# Editing an antibody Fv against a Pseudomonas variant SH3 domain-containing protein

The starting design is an antibody Fv modelled against a variant SH3 domain-containing protein from Pseudomonas, possibly just one domain of it. Structures and binding effects here are plausible estimates from a prediction model, and none has been measured.

Target: MKYVVIKSHRSEYPQPICFAKGALLTVGQRFEGHDGWQDWYLCSCQAQTPGWVPAQIIEALGVGQGRAREPYNAHELDVDPGQLIETLRALNGWYWCRRLSNGELGWLPGEVLHLQG

Starting design: VH: DVQLQESGPSLVKPSQTLSLTCSVTGDSIEFKTWSWIRKFPGNRLEYMGFVAYKDKTYYNPSLKSRISITRDTSKNQYYLDLNSVTTEDTATYYCANLNFDYWGQGTLVTVSA VL: DIVLTQSPATLSVTPGNSVSLSCRASQSVGKLLHWYQQKSHESPRLLIKYASELVSGIPSRFSGSGSGTDFTLSINSVETEDFGMYFCQQDGGFTLTFGGGTKLEIK

A model of the two together, with the target as the first chain:
């Protein structure tokens, strides 16, 4: 099932946070949305700029500490309207996507995608 | 090209709220992270915080009880509110994107009786 | 918070000579240290990112080095337009912090 990009998107993190399953995380501030959608935590891992990590990824180990339940890569795609996208996973309003033209993988917010009929 | 422009009062009385607007052109603010930074007399820079996608925020712990950063995606603007100001909040205030390759021109805010 | 200490506070130089500016972090930031120039009445300008990556459009006389806690910005053959304030900044901690700055002035 293909999607088409309907809004431009540009990554703002040249080196987004990325870690393997089992990586130790320092867990910082929590963002808690209205209406009960899932929590994000600002996390640090190794010598990487802190980034937002979905709560589902984090196994709590104590105050301010966690462990990655699975691999996570915060990389986002740079896209323009009209590009064709295959979605592979959805998490908290974002989709892990493949760009069909070159196979590049990355996150896109659902708001920039439209199901191709 | 992305451009940022600060606007708001240049003089605020102690105990009042300092309120500033950053107007962004050349890109949508909706899916990105936008920061406030201030520069004190004597050239010390302080990162104040950001607002991001879905209104996620981060505030410098030194300001956490006094600061609010909000946005209006329909106007492509984001805002700084700093409560209960004192003369120590006199500074030039800048808006900037997350990785600081776009900055506003800065606006001097003086807190004085 | 991660404290960044810049030295010297002021550096006087004759144009044509080379200088090095120091930034020391209170704990390791890896390569997550960036350098800015700020001239009077202007906003900061990013020069070097990730300790050593020269930003597009910045003259090649600027370079950066270091990792962990000790970082250096070098300006080879200082030109008159280089005078102003220089700041380091880290994004390895939860709160971004800046150094106190080094003023580069004409001797």

Numbering is sequential along each chain. Binder residues are labelled VH or VL, and unlabelled residues belong to the target.

CDR-H1 and CDR-H3 meet the target loop around E12. CDR-H2 lies against W37, W52 and W94 and reaches E111 in a helix. In CDR-L3, VL D91 hydrogen-bonds to T49, while VL F94 rests on strands around L42.

## VH K54R and VH Y58L

In CDR-H2, VH K54 touches W37 and forms a salt bridge with E111, while VH Y58 lies against Q29 and L42. Predicted binding is essentially unchanged, so the starting design stays.

Arginine loses the salt bridge and only grazes the target. Leucine keeps L42 and reaches W52, though the VH Y59 backbone bond to Q29 disappears. The new hydrophobic contact may offset the lost polar ones.

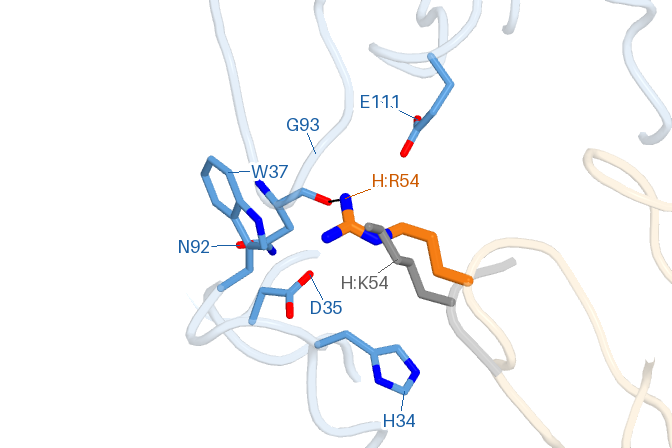
VH K54R near W37 and E111, with the old side chain gray, the new one orange and target residues blue. The close-ups each come from a single predicted structure, whose polar contacts are dashed; the text follows the consensus of the predictions, so the two can differ.

## VH K56M and VH L98I

VH K56 in CDR-H2 rests against F31 and W52, and VH L98 in CDR-H3 against E12 and Y13. The mutant is predicted to bind more weakly and is dropped.

Its placement is uncertain. Both new side chains could suit aromatic neighbours, so the contacts do not explain the loss.

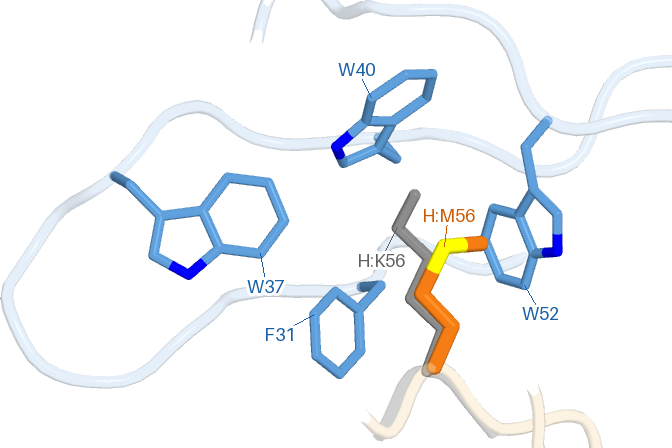
VH K56M overlaid on the earlier pose, beside F31, W40 and W52.

## VH Y58Q and VH Y59S

VH Y58 covers Q29 and L42, and the backbone of VH Y59 bonds to Q29. Replacing both brings a large predicted loss.

No reliable pose emerges. Polar glutamine probably covers L42 less well than tyrosine or leucine, although serine may also unsettle the loop.

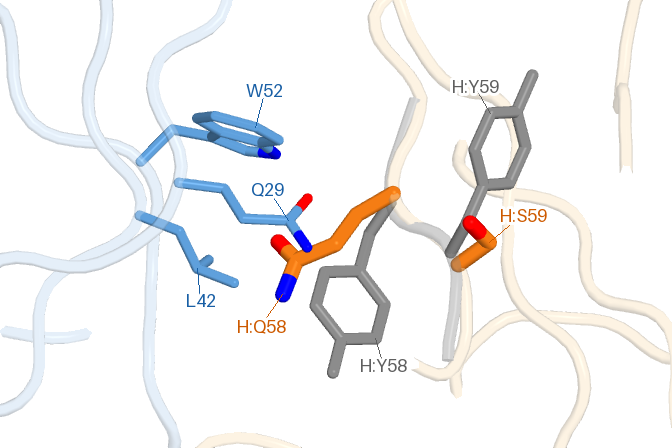
VH Y58Q and VH Y59S overlaid on the earlier pose, near Q29, L42 and W52.

## VH K32D, VH T33S, VH Y53H and VL Y50Q

In CDR-H1, VH K32 touches E12 and VH T33 hydrogen-bonds to it. VH Y53 contacts W94, P109 and E111, also bonding to the last, and VL Y50 meets Q15. Predicted binding is sharply reduced.

The new contacts are uncertain. Aspartate may repel E12, but shrinking both tyrosines could matter as much.

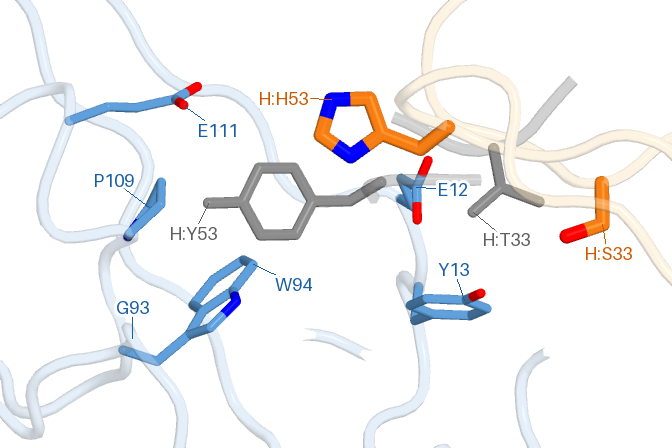
VH Y53H and VH T33S with E12, W94, P109 and E111.

## VH Y53T and VL E53S

VH Y53 sits against W94, P109 and E111, whereas VL E53 in CDR-L2 only brushes Q15. This mutant is predicted to bind much more weakly.

It has no dependable placement. The tyrosine edit is the likelier cause, since threonine keeps a hydroxyl but lacks the ring and its reach.

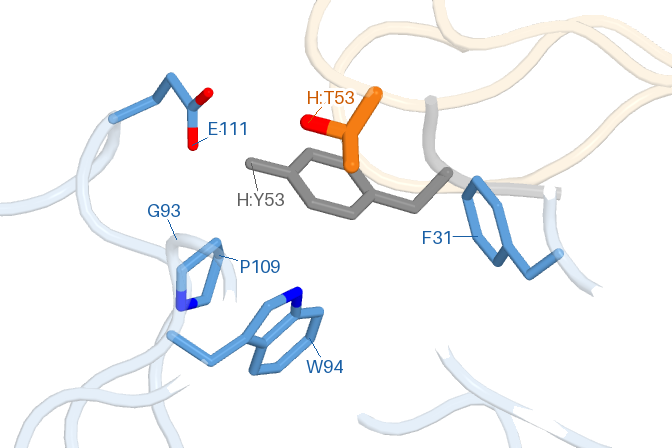
VH Y53T near W94, P109 and E111.

## VH K32H and VL E53Q

VH K32 lies against E12, and VL E53 is at the rim by Q15. The result is a large predicted loss.

The pose is unresolved. Histidine is shorter than lysine and mostly neutral, which may suit the acidic E12 less well.

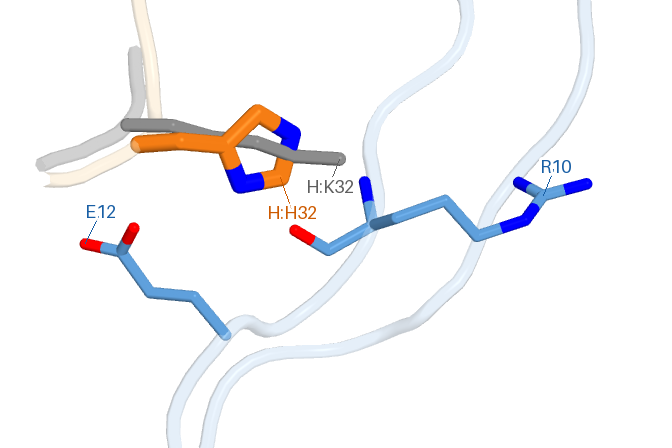
VH K32H overlaid on the earlier pose, beside R10 and E12.

## VH K56M and VH N99F

VH K56 contacts F31 and W52, while VH N99 in CDR-H3 lightly touches E12 and P14. Predicted binding is greatly reduced, and the starting design remains the best design so far.

The model cannot place this mutant with confidence. A bulky phenylalanine may crowd the E12 loop, though its effect is not isolated.

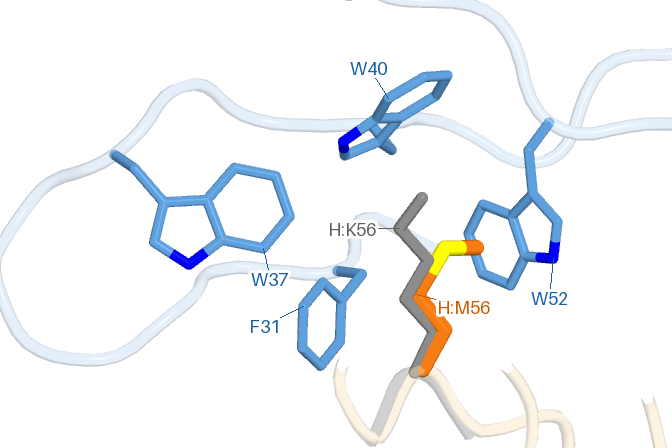
VH K56M overlaid on the earlier pose, near F31, W37, W40 and W52.

## VH F50L, VH Y53G, VL Y50H and VL G92S

VH F50 meets W52, VH Y53 meets W94, P109 and E111, and VL Y50 touches Q15. VL G92 skims Q48 and P50. Together the edits are predicted to weaken binding severely.

No trustworthy pose remains. Three aromatic side chains shrink or vanish, probably removing too much contact surface.

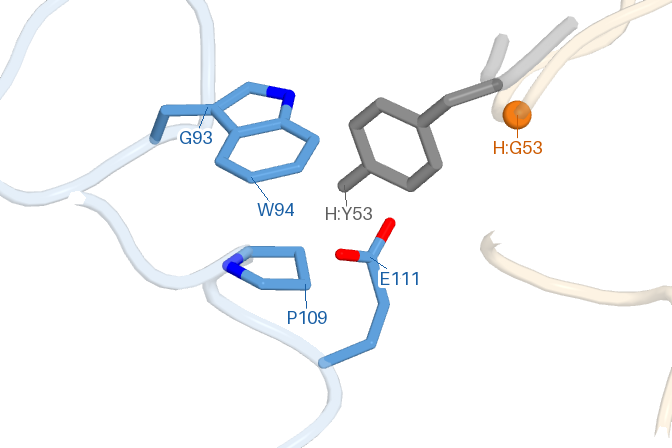
VH Y53G near W94, P109 and E111.

## VH K56M and VL D91S

VH K56 lies against F31 and W52. VL D91 touches T49 and bonds to it through both backbone and side chain. The mutant is predicted to bind much more tightly and becomes the best design so far, carrying both edits forward.

Methionine adds W40 to its contacts, plausibly suiting this aromatic patch better than a charged lysine. Serine keeps both bonds to T49, and VH N99 now rests on P14. Because VH K56M also appeared in two weaker mutants, removing the charge at VL 91 may be important, but neither edit is tested alone.

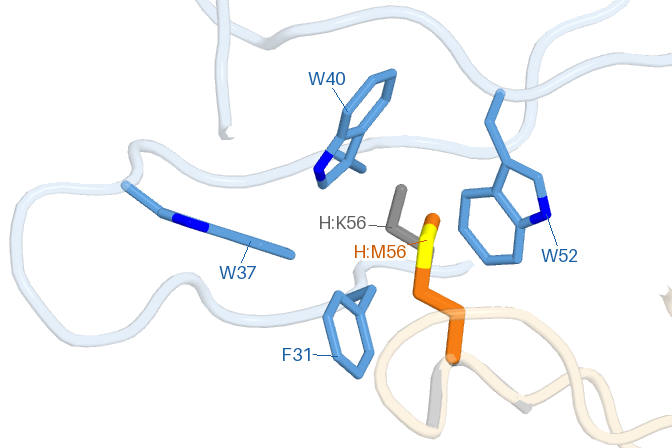
VH K56M among F31, W37, W40 and W52.

## VH L98I and VL S28N

VH L98 contacts E12 and Y13, while VL S28 in CDR-L1 has no lasting target contact. Predicted binding is about the same, and neither edit is kept.

Isoleucine touches the same residues, asparagine stays clear of the target, and VH N99 loses its contact with P14. Either branched hydrophobic side chain appears to fit beside Y13 in this design.

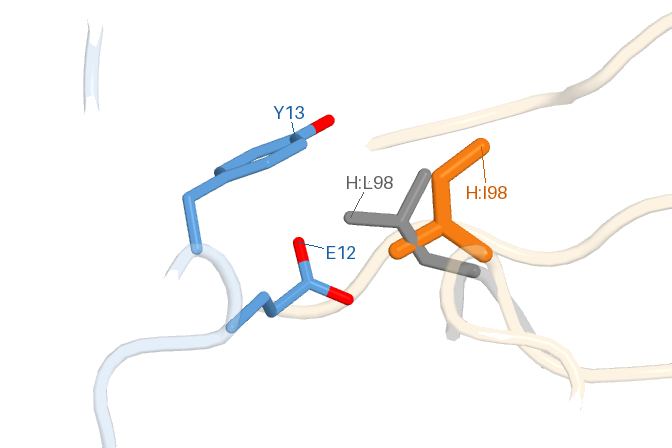
VH L98I beside E12 and Y13.

## VH Y58N, VL L32G, VL G93N and VL F94L

VH Y58 covers Q29 and L42, VL L32 touches Q48, and VL G93 grazes P50. VL F94 spans T26, G28, L42, C43, S44 and P50. A large predicted loss follows.

The placement is uncertain. Both rings over L42 are gone, which probably strips away much of the hydrophobic contact there.

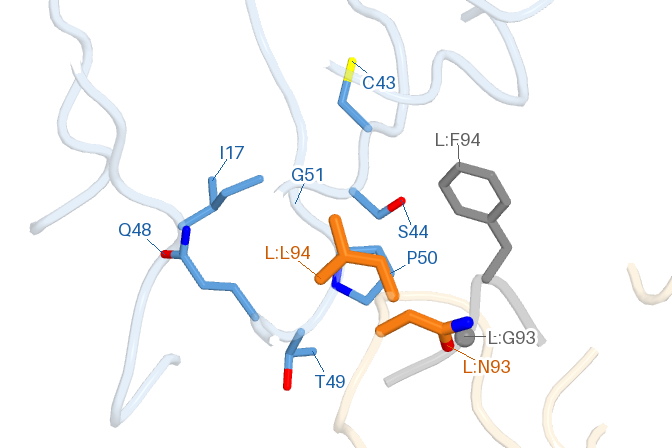
VL F94L and VL G93N overlaid on the earlier pose, near C43, S44 and P50.

## VH K32L, VH F50Y, VH Y53P and VL L32R

The old residues touch E12 (VH K32), W52 (VH F50), W94, P109 and E111 (VH Y53), and Q48 (VL L32). Predicted binding falls far below that of the best design so far.

No clear pose is found. Proline may distort CDR-H2, and leucine removes a positive charge beside E12, but the causes cannot be separated.

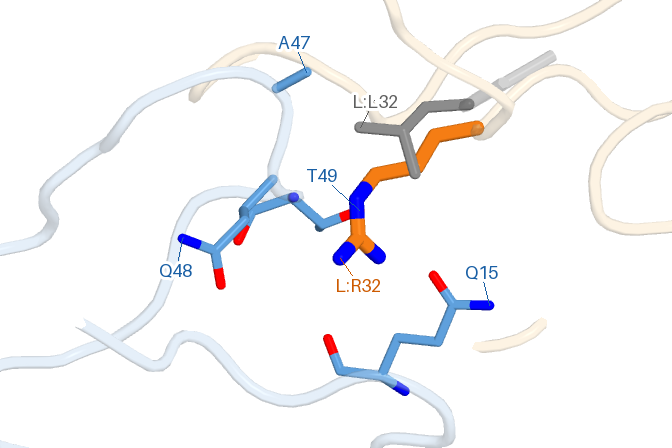
VL L32R overlaid on the earlier pose, near Q15, Q48 and T49.

## VH Y53E, VH Y58H, VH Y59F and VH L98I

VH Y53 bonds to E111 beside W94, VH Y58 and VH Y59 meet Q29, and VH L98 touches E12 and Y13. The mutant is predicted to bind far more weakly.

Its contacts cannot be read reliably. Glutamate may repel E111, and histidine may cover L42 poorly. VH L98I, already tolerated in this background, is a less likely cause.

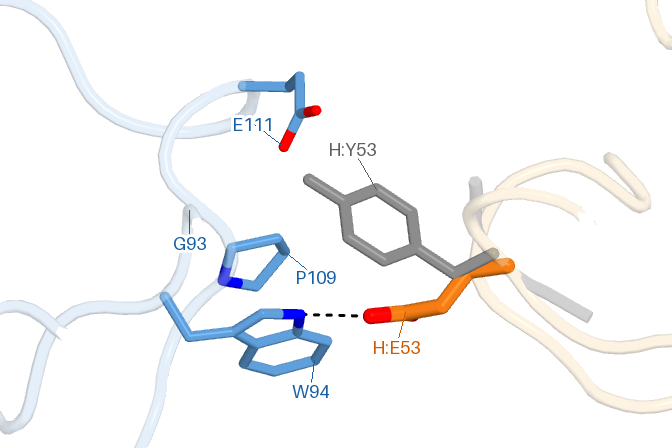
VH Y53E near W94, P109 and E111.

## VH K32H and VH L98T

VH K32 and VH L98 both contact E12, and the leucine also meets Y13. Predicted binding is strongly reduced.

The pose is again doubtful. Losing the lysine's charge and the leucine's hydrophobic bulk could each loosen the hold on this loop.

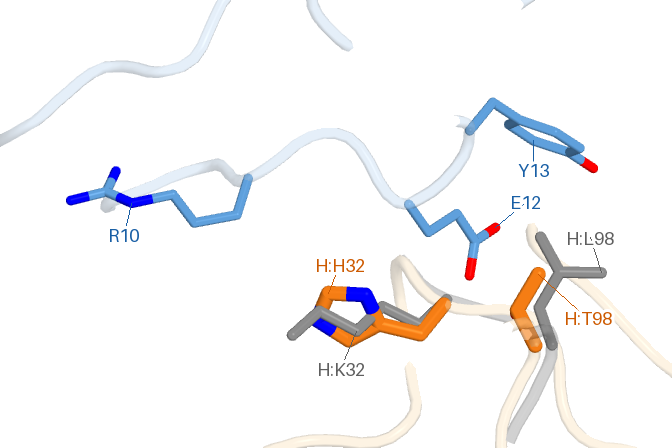
VH L98T and VH K32H overlaid on the earlier pose, near R10, E12 and Y13.

## VH Y53A, VH N99L, VL L32I and VL S91N

VH Y53 contacts W94, P109 and E111, and VH N99 bonds to the E12 backbone and touches P14. VL L32 meets Q48, and VL S91 bonds to T49. These edits give a large predicted loss.

The mutant cannot be placed reliably. Alanine and leucine cannot make the old side-chain hydrogen bonds, which may explain part of the drop.

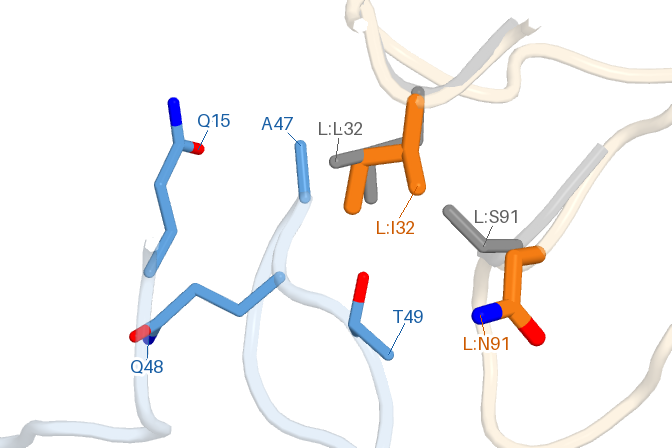
VL L32I and VL S91N overlaid on the earlier pose, near Q48 and T49.

## VH D55G, VH L98I, VH F100L and VL K31N

VH D55 in CDR-H2 brushes F31, and VH L98 contacts E12 and Y13. Neither VH F100 nor VL K31 touches the target consistently. Predicted binding is improved, and all four edits are kept.

The edited residues change little at the interface, apart from VL N31 grazing Q15. Elsewhere, VH F31 gains H9, VH K32 gains R10, and VH Y53 trades P109 for W37, while VH N99 loses P14. The loops may settle differently, but no single edit can be credited.

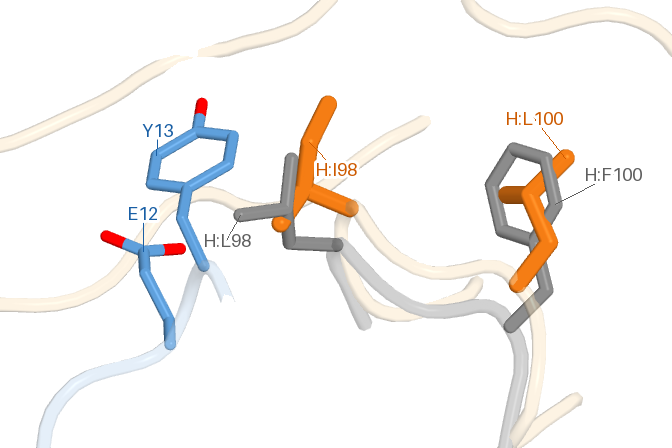
VH L98I and VH F100L, with E12 and Y13.

## The final design

This last mutant is the best overall. It carries VH D55G, VH K56M, VH L98I, VH F100L, VL K31N and VL D91S. It is predicted to bind much more tightly than the start, with moderate confidence in the interface.

Final design: VH: DVQLQESGPSLVKPSQTLSLTCSVTGDSIEFKTWSWIRKFPGNRLEYMGFVAYKGMTYYNPSLKSRISITRDTSKNQYYLDLNSVTTEDTATYYCANINLDYWGQGTLVTVSA VL: DIVLTQSPATLSVTPGNSVSLSCRASQSVGNLLHWYQQKSHESPRLLIKYASELVSGIPSRFSGSGSGTDFTLSINSVETEDFGMYFCQQSGGFTLTFGGGTKLEIK

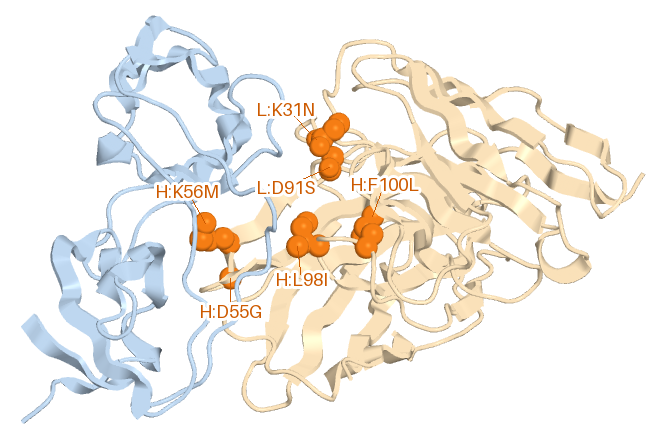
The final complex, with the target pale blue, the binder pale orange and side chains that differ from the start as orange spheres.

## What this target wants

The predictions favor aromatic and hydrophobic cover across the strands and tryptophans. Tyrosine at VH 53 meets W94 while bonding to E111, and every mutant replacing it shows a large predicted loss, always alongside other edits. VH F50 covers W52, and VL F94 spreads over the surface around L42. VH 58 appears to accept tyrosine or leucine. Methionine at VH 56 is favored when paired with a small, neutral serine at VL 91 beside T49.

Around E12, the predictions favor lysine at VH 32, hydrogen bonds from VH T33 and VH N99, and leucine or isoleucine at VH 98. Salt bridges from VH E30 to K7 and from VH K54 to E111 persist, though the latter can be lost at little predicted cost in one mutant.

The edits to avoid, judging from combined changes, are those that remove the central aromatic rings, put polar residues at VH 58, place large hydrophobic ones at VH 99, or add acidic side chains facing E12 or E111.